Interviewer: What is the starting design, and how does it sit? It is an antibody Fv against a YopX protein domain-containing protein.

Target sequence: MKQIRLGDFIEVTERLDQESFFGQLIDIAPCIWARGDFLRLVDDAGNEVQVNTVNIDMINGTVVGEIIRNAHGFMYCEEKI

Starting Fv: VH: EVQLQQSGPVLVKPGASVKISCKASGYTFTSHYMHWVRQSNGKSLEWIGRINPENGFTSYKHNFKDKASLTVDKSSSTAYMELHSLTSEDSAVYYCARGSLSYWGQGTTLTVSS VL: QAVVTQESALTTSPGETVTLTCRSSTGPITPHTPANWVQEKPDHLFTGLIAGTNNRAPGVPARFSGSLIGDKAALTITGAQTEDEAIYFCALVHRNVRVFGGGTKLTVL

Computed backbone of the complex, before any changes:
């Protein structure tokens, strides 16, 4: 399990259209209207992106499996096909 | 065939709000992002933001985060952009575009005039 | 902040090969900063040609190809046709946003 903390910079690749986003993790919370958790990333120009953890294929170029929110941010495992 | 049909042209006064629609057909609405782009007279295209139609999650270019609000209605396969506190600098043609910018709506002309 | 630069205009002839380029002010274009190419025809008819730097969109003729050449993204039209007369925009992904170039007016004479 790898830990990502609030304030860390990460690159996230989403399943939808294989879009990649980069930014500082500034928030994570349960999504109240869908499965998964809500992430907010912000880049150095203030551009903000919202991502649902269930849509994440890769973190920092590594394919990931389960993502678990905790008090510091989230943890994840690498996943092999 | 993929089609994105936008609402008609709008003429409003400064300070108003407007809501532009983009109805999608010919594909699974929730399988691709919807992007919004504008082109002001004589200027390059500007990317405004995007929305995930499955869950409503958005991302905006920073200078548009207080100007634009993106939403979707999954039941009608329609994306919306609401523009707030309009000024003459917001006069432009606004486009919706699917996913990797492969398919575009026909554009909605917004004129903000006193 | 990022400025995306394209040739303002290019002229070619039917059957010729022409290459349009797209340069970023923030550095070389790489696979991590993919480029999209979009064609505009009269009256505001926008069509996506290339996504992810080199992936043709469905239905786009094979004469259109995308690549990286040195520090730039490139759109190559192999065997240009008169119907290819249009304005071509590149869009680069920079951080979390798309940044468009000013567009290249291609004339086919």
């Amino acid at each position: 399990m790898k830990q990502i903390r609030l304030g860390d910079f990460i690159e996230v690749t989403e399943r939808l259209d294989q879009e990649s986003f980069f930014g500082q993790l500034i928030d994570i919370a349960p999504c109240i209207w869908a499965r998964g958790d809500f992430l907010r990333l912000v880049d150095d120009a203030g551009n903000e992106v919202q991502v649902n953890t269930v849509n994440i294929d890769m973190i920092n170029g590594t394919v990931v499996g389960e993502i678990i929110r905790n008090a510091h941010g989230f943890m994840y495992c690498e996943e092999k096909i | 065939e993929v089609q994105l049909q936008q609402s008609g042209p709008v003429l409003v006064k400064p300070g108003a709000s407007v809501k532009i629609s983009c109805k999608a057909s010919g594909y699974t609405f929730t399988s691709h992002y919807m992007h919004w782009v504008r082109q002001s007279n004589g200027k390059s295209l500007e990317w405004i933001g995007r929305i995930n139609p499955e869950n409503g999650f958005t991302s905006y270019k920073h200078n548009f985060k207080d100007k634009a609000s993106l939403t979707v209605d999954k039941s009608s396969s329609t994306a919306y952009m609401e523009l707030h506190s309009l000024t003459s600098e917001d006069s432009a043609v606004y486009y919706c575009a699917r996913g990797s910018l492969s398919y575009w709506g026909q554009g909605t002309t917004l004129t903000v005039s006193s | 902040q990022a400025v995306v630069t394209q040739e303002s205009a290019l002229t070619t002839s039917p059957g010729e090969t022409v290459t349009l380029t797209c340069r970023s002010s923030t550095g070389p274009i790489t696979p991590h900063t993919p480029a999209n190419w979009v064609q505009e025809k009269p009256d505001h008819l926008f069509t996506g040609l290339i996504a992810g730097t080199n992936n043709r969109a469905p239905g786009v003729p094979a004469r259109f190809s995308g690549s990286l050449i040195g520090d730039k993204a490139a759109l190559t039209i192999t065997g240009a046709q008169t119907e290819d007369e249009a304005i071509y925009f590149c869009a680069l992904v920079h951080r979390n946003v798309r940044v468009f170039g000013g567009g290249t007016k291609l004339t086919v004479l």

Designer: The structures and outcomes are all computed, so any statement about binding is a prediction from a modeled interface. Numbering runs sequentially along each chain.

Heavy-chain His32, Tyr33 and His35 hydrogen-bond to the target's Asp17, Glu14 and Glu19, respectively. Heavy-chain Phe57, in CDR-H2, lies against target Cys31, Trp33, Phe38 and Gln50 through Asn52. In CDR-L3, light-chain Arg95 and Arg98 form salt bridges with target Asp44 and Glu19, while light-chain Asn96 rests on target Phe21.

Interviewer: What happens with heavy-chain T30L+P53W+F57H?

Designer: Predicted binding is much weaker, and the mutant has no reliable pose. In the parent sequence, Thr30 grazes target Leu16 and Pro53 makes no lasting contact. Histidine may suit Phe57's largely hydrophobic patch poorly, but the three changes cannot be separated.

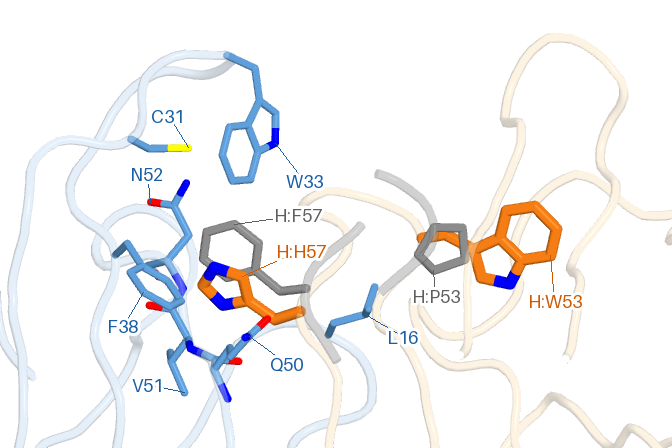
Heavy-chain F57H and P53W are laid onto the parent pose near target Leu16, Trp33 and Phe38, with old side chains gray, new ones orange and target residues blue. Only one of the repeated predictions is pictured each time, with dashes for its possible hydrogen bonds; some don't hold up in repeat predictions, and the text doesn't count them.

Interviewer: And light-chain P34H?

Designer: Predicted binding is improved, and this becomes the parent sequence. Pro34, in CDR-L1, has no steady contact, whereas histidine just reaches target Gln18 and Ser20. A longer, polar side chain plausibly suits these polar neighbors, though such light contact is only a partial explanation.

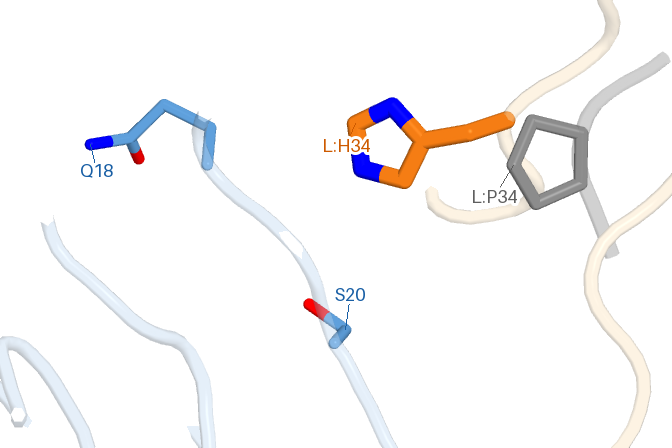
Light-chain P34H is shown with target Gln18 and Ser20.

Interviewer: How about light-chain R98Y?

Designer: Predicted affinity decreases, so Arg98 stays. Tyrosine packs against target Glu19 and hydrogen-bonds to it, but the salt bridge is gone. That carboxylate seems to prefer a positive partner.

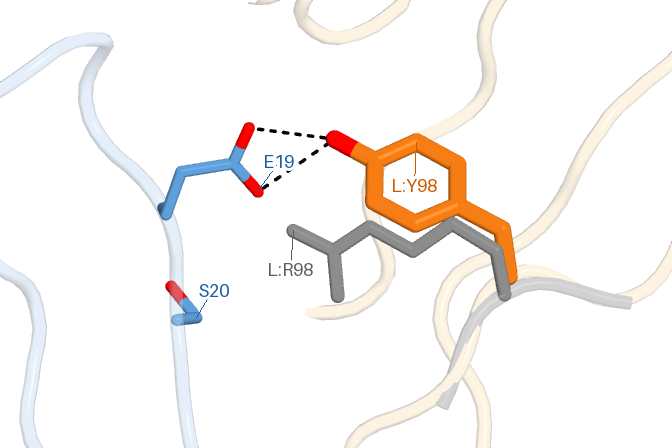
Light-chain R98Y is shown with target Glu19 and Ser20.

Interviewer: What about heavy-chain G99S with light-chain R95S+V97Y?

Designer: The combination is predicted to be highly damaging, with no dependable placement on the target. Serine cannot reproduce Arg95's salt bridge to target Asp44. Tyrosine adds bulk where Val97 meets target Asn47, and Gly99, in CDR-H3, gains a side chain beside target Asp17. Any of these could contribute.

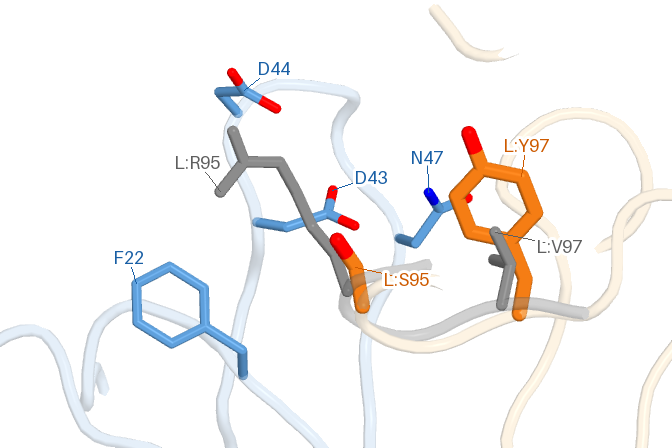
Light-chain R95S+V97Y is shown with target Phe22, Asp43, Asp44 and Asn47.

Interviewer: And heavy-chain F57L+G99S with light-chain R98L?

Designer: Predicted binding is far weaker, again without a settled pose. The mutant gives up both the ring against target Trp33 and Phe38 and Arg98's charge at target Glu19. G99S recurs from the previous mutant, but neither isolates it.

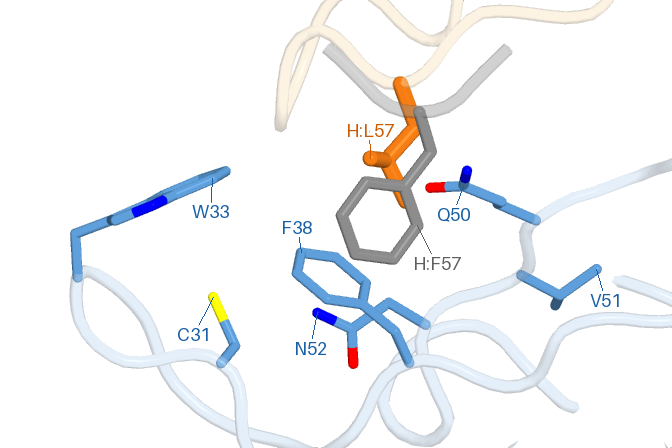
Heavy-chain F57L is shown with target Cys31, Trp33, Phe38 and Gln50.

Interviewer: What does heavy-chain S31D do?

Designer: Predicted binding is reduced. Serine and aspartate both only skim target Leu16 and Asp17 from CDR-H1, so the contacts do not explain the drop.

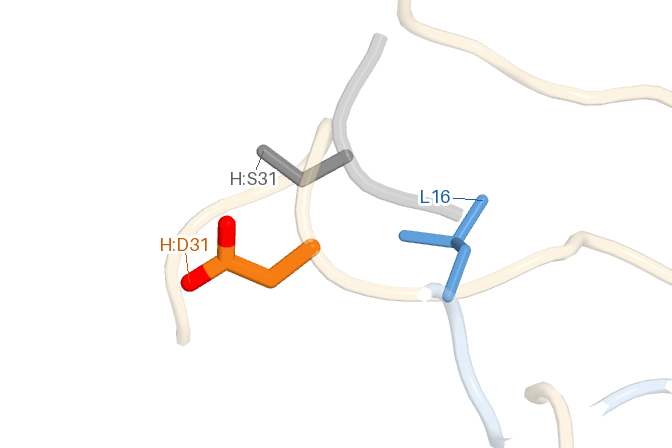
Heavy-chain S31D is shown with target Leu16.

Interviewer: And the opposite charge, heavy-chain S31R?

Designer: Predicted affinity decreases here too. Arginine makes the same faint contacts and no salt bridge with target Asp17. Since both charges lose, simple repulsion cannot account for the pair; the site may prefer something small and neutral. Ser31 stays.

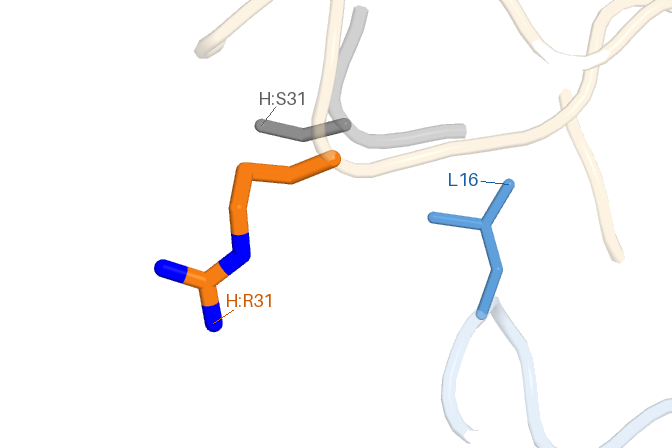
Heavy-chain S31R is shown with target Leu16.

Interviewer: How does heavy-chain F57T fare?

Designer: Predicted binding is weaker. Threonine still touches target Phe38, Gln50 and Val51 and hydrogen-bonds to the Gln50 backbone, but no longer reaches Cys31, Trp33 or Asn52. Heavy-chain Ser59 gains a bond to the backbone of target Glu48, while heavy-chain His35 and Arg50 lose their hydrogen bond and salt bridge to target Glu19. The new bonds apparently cannot repay these losses.

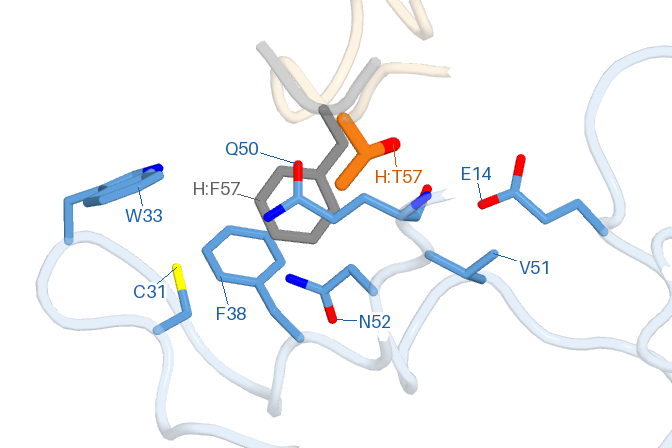
Heavy-chain F57T is shown with target Trp33, Phe38, Gln50 and Val51.

Interviewer: What about heavy-chain S31D+N52D with light-chain V93N?

Designer: Predicted affinity decreases sharply, and the pose is unresolved. Heavy-chain Asn52 originally brushes target Leu16 and Asn55, and light-chain Val93 brushes target Ser20. Two extra carboxylates near an acidic stretch of the target could be unwelcome, but only S31D has a known predicted cost of its own.

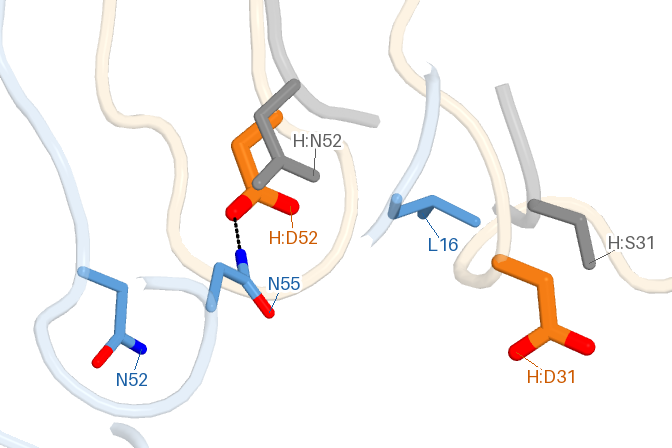
Heavy-chain S31D+N52D is shown with target Leu16, Asn52 and Asn55.

Interviewer: And heavy-chain F57R?

Designer: Predicted binding is greatly reduced. Arginine forms a salt bridge with target Glu14, lies against Phe21 and Gln50, and bonds to the Gln50 backbone, but leaves the Trp33 and Phe38 patch. Heavy-chain Ser59 and His62 also lose hold of target Val49 and Gly46. Even a salt bridge seems a poor trade for that hydrophobic packing.

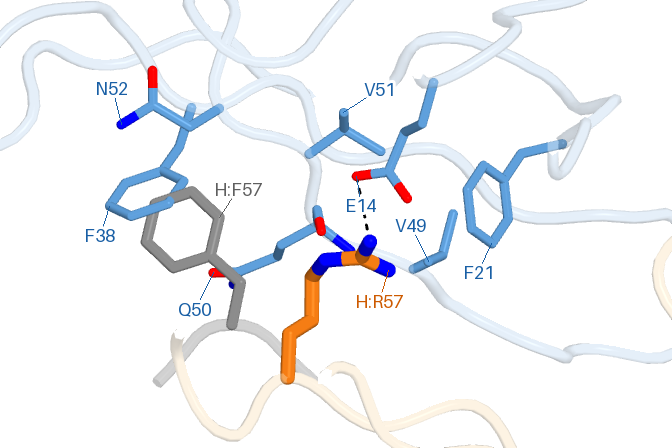
Heavy-chain F57R is shown with target Glu14, Phe21, Phe38 and Gln50.

Interviewer: What comes of heavy-chain Y33Q+R50F with light-chain N96R?

Designer: This is predicted to be severely damaging, and no convincing pose emerges. In the parent sequence, Tyr33 lies across target Glu14, Leu16 and Glu19, and Arg50 pairs with both glutamates. Asn96 fits among target Phe21, Asp43 and Val49, bonding to the backbones of Phe22 and Asn47. All three are well connected, so the cause cannot be narrowed down.

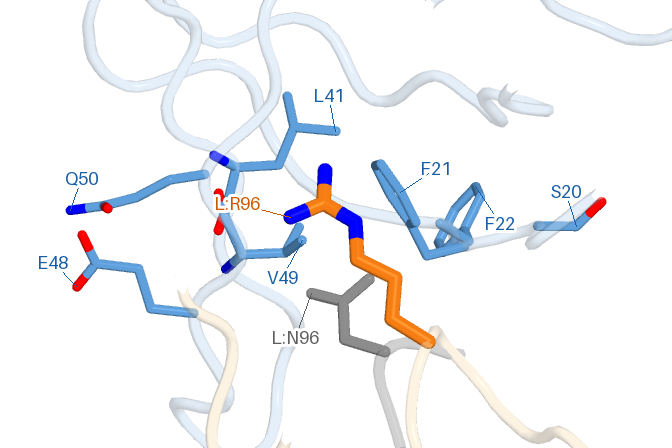
Light-chain N96R is laid onto the parent pose near target Phe21, Phe22 and Val49.

Interviewer: And heavy-chain S31A+Y33F+F57V?

Designer: Predicted binding is much weaker. Ala31 makes the same slight contacts as serine. Phe33 keeps tyrosine's packing but lacks the hydroxyl that bonds to target Glu14, and Val57 reaches only target Phe38 and Gln50. Light-chain Asn96 gains a hydrogen bond to target Asp43, which apparently does not compensate.

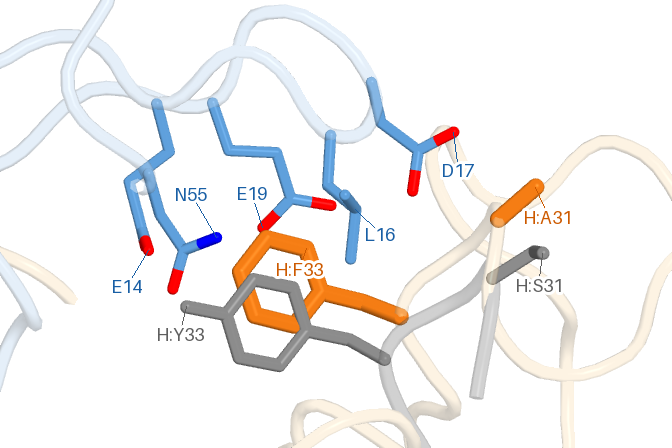
Heavy-chain S31A+Y33F is shown with target Glu14, Leu16, Asp17 and Glu19.

Interviewer: How about light-chain H32V+V93N+H94Y?

Designer: Predicted binding is stronger, and all three changes enter the parent sequence. Positions 32 and 94 have no stable target contact before or after, and Asn93, like valine, only grazes target Ser20. The contacts leave the gain unexplained, although altered loop shape is a possibility. V93N also appears in an earlier losing mutant, so a combination's result need not describe each member.

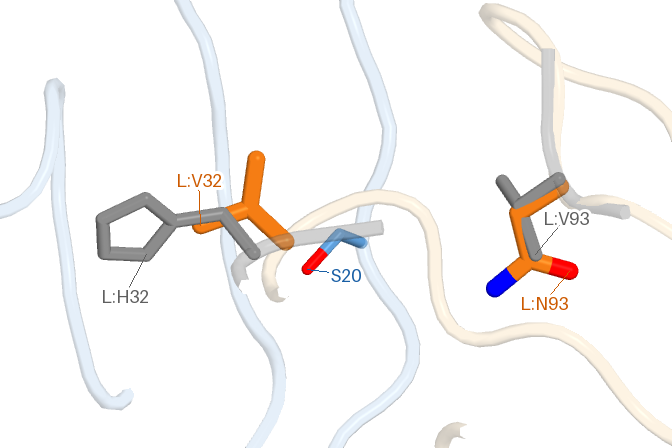
Light-chain H32V+V93N is shown with target Ser20.

Interviewer: What does heavy-chain F57V do alone?

Designer: Predicted affinity decreases steeply. Valine keeps only target Phe38 and Gln50 from the ring's patch. Heavy-chain Thr58 also loses its backbone bonding to target Gln50, and light-chain Asn96 its packing on target Asp43. Valine is hydrophobic but probably too short here. It could account for much of the loss in the earlier F57V combination, though the parent sequence differs.

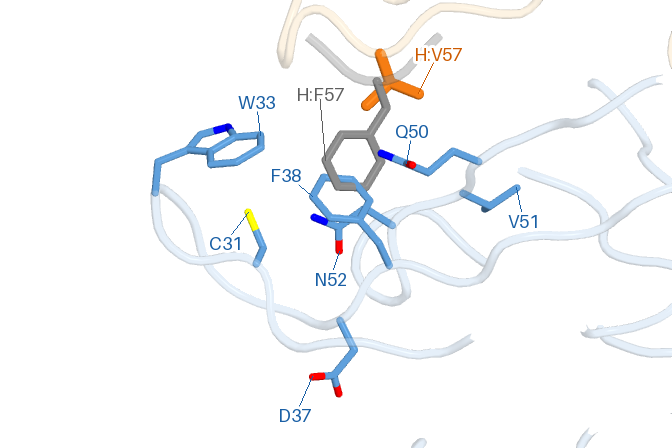
Heavy-chain F57V is shown with target Trp33, Phe38 and Gln50.

Interviewer: And heavy-chain H32Y with light-chain T33R+H34G?

Designer: Predicted binding is drastically reduced, with no trustworthy pose. The mutant replaces the heavy-chain histidine that bonds to target Asp17 and removes the light-chain histidine beside target Gln18 and Ser20. It also puts a long, charged residue where Thr33 has no steady contact. Either histidine could matter, but neither is isolated here.

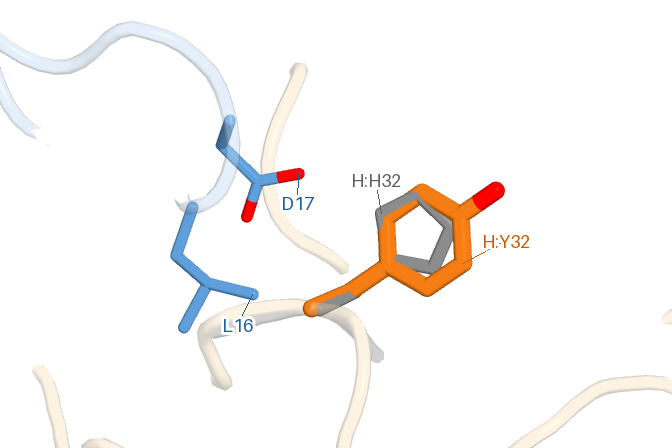
Heavy-chain H32Y is laid onto the parent pose near target Leu16 and Asp17.

Interviewer: What about heavy-chain F57L+S100G with light-chain I29V?

Designer: This is predicted to be advantageous, and it becomes the parent sequence. The pose shifts, with Leu57 settling against target Glu48 and Val49 instead of the Trp33 patch. Gly100 makes a backbone hydrogen bond to target Glu19, where serine has no lasting contact. Light-chain position 29 stays clear of the target.

Heavy-chain His32, Arg50 and Ser59 gain contacts with target Leu16, the Ser20 backbone and Asn47, respectively. Heavy-chain Tyr33 loses its packing on target Glu14 and Leu16 and its backbone bond to Asp17. Glycine may let CDR-H3 approach Glu19, and leucine may suit the new position, but no change earns individual credit.

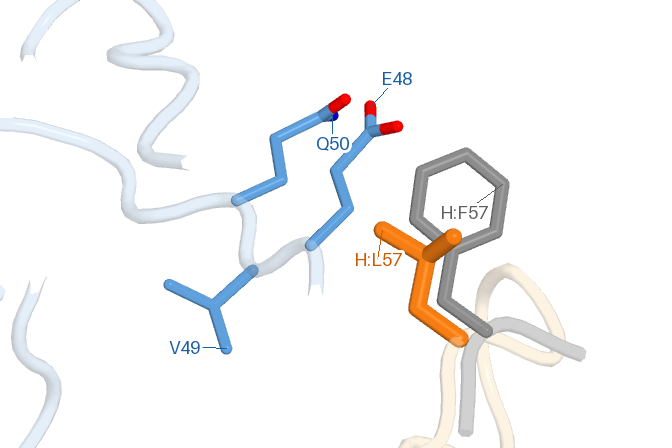
Heavy-chain F57L is shown with target Glu48, Val49 and Gln50, with the old binder laid onto the new pose.

Interviewer: Which design is best overall?

Designer: That last mutant, whose predicted binding is much stronger than the starting design's and whose interface is confidently modeled. It carries heavy-chain F57L+S100G and light-chain I29V+H32V+P34H+V93N+H94Y.

Its sequence is: VH: EVQLQQSGPVLVKPGASVKISCKASGYTFTSHYMHWVRQSNGKSLEWIGRINPENGLTSYKHNFKDKASLTVDKSSSTAYMELHSLTSEDSAVYYCARGGLSYWGQGTTLTVSS VL: QAVVTQESALTTSPGETVTLTCRSSTGPVTPVTHANWVQEKPDHLFTGLIAGTNNRAPGVPARFSGSLIGDKAALTITGAQTEDEAIYFCALNYRNVRVFGGGTKLTVL

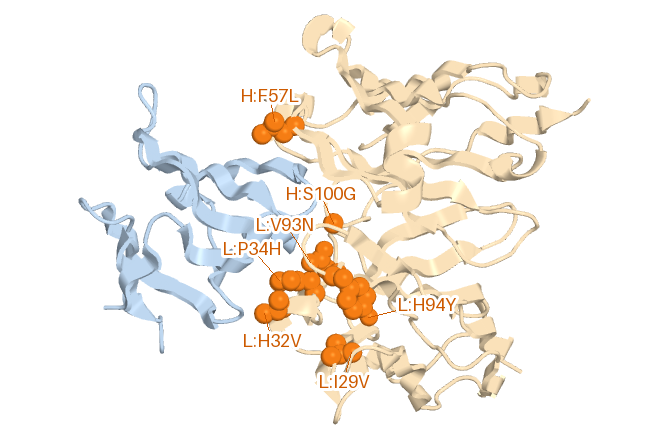
The whole final complex has the target in pale blue and the binder in pale orange, with side chains that differ from the start as orange spheres.

Interviewer: What does this target want from a binder?

Designer: The predictions favor positive charges and hydrogen-bond donors around its acidic residues. In the final pose, target Glu19 engages heavy-chain His35, Arg50 and the Gly100 backbone. Target Asp17 takes heavy-chain His32, and target Asp44 takes light-chain Arg95. Target Phe21 and Phe22 offer packing to heavy-chain Tyr33 and light-chain Asn96, respectively.

Polar light-chain residues fit the neighboring strands: His34 bonds to target Glu11 and Thr13, and Asn93 to target Ser20. Of these two, only His34 is supported by a single change.

At heavy-chain 57, the predictions favor a sizable hydrophobic side chain: phenylalanine in the original pose, or leucine with its accompanying changes in the shifted one. They disfavor threonine, valine or arginine there, either charge at heavy-chain 31, tyrosine in place of light-chain Arg98, and replacing several well-connected residues at once.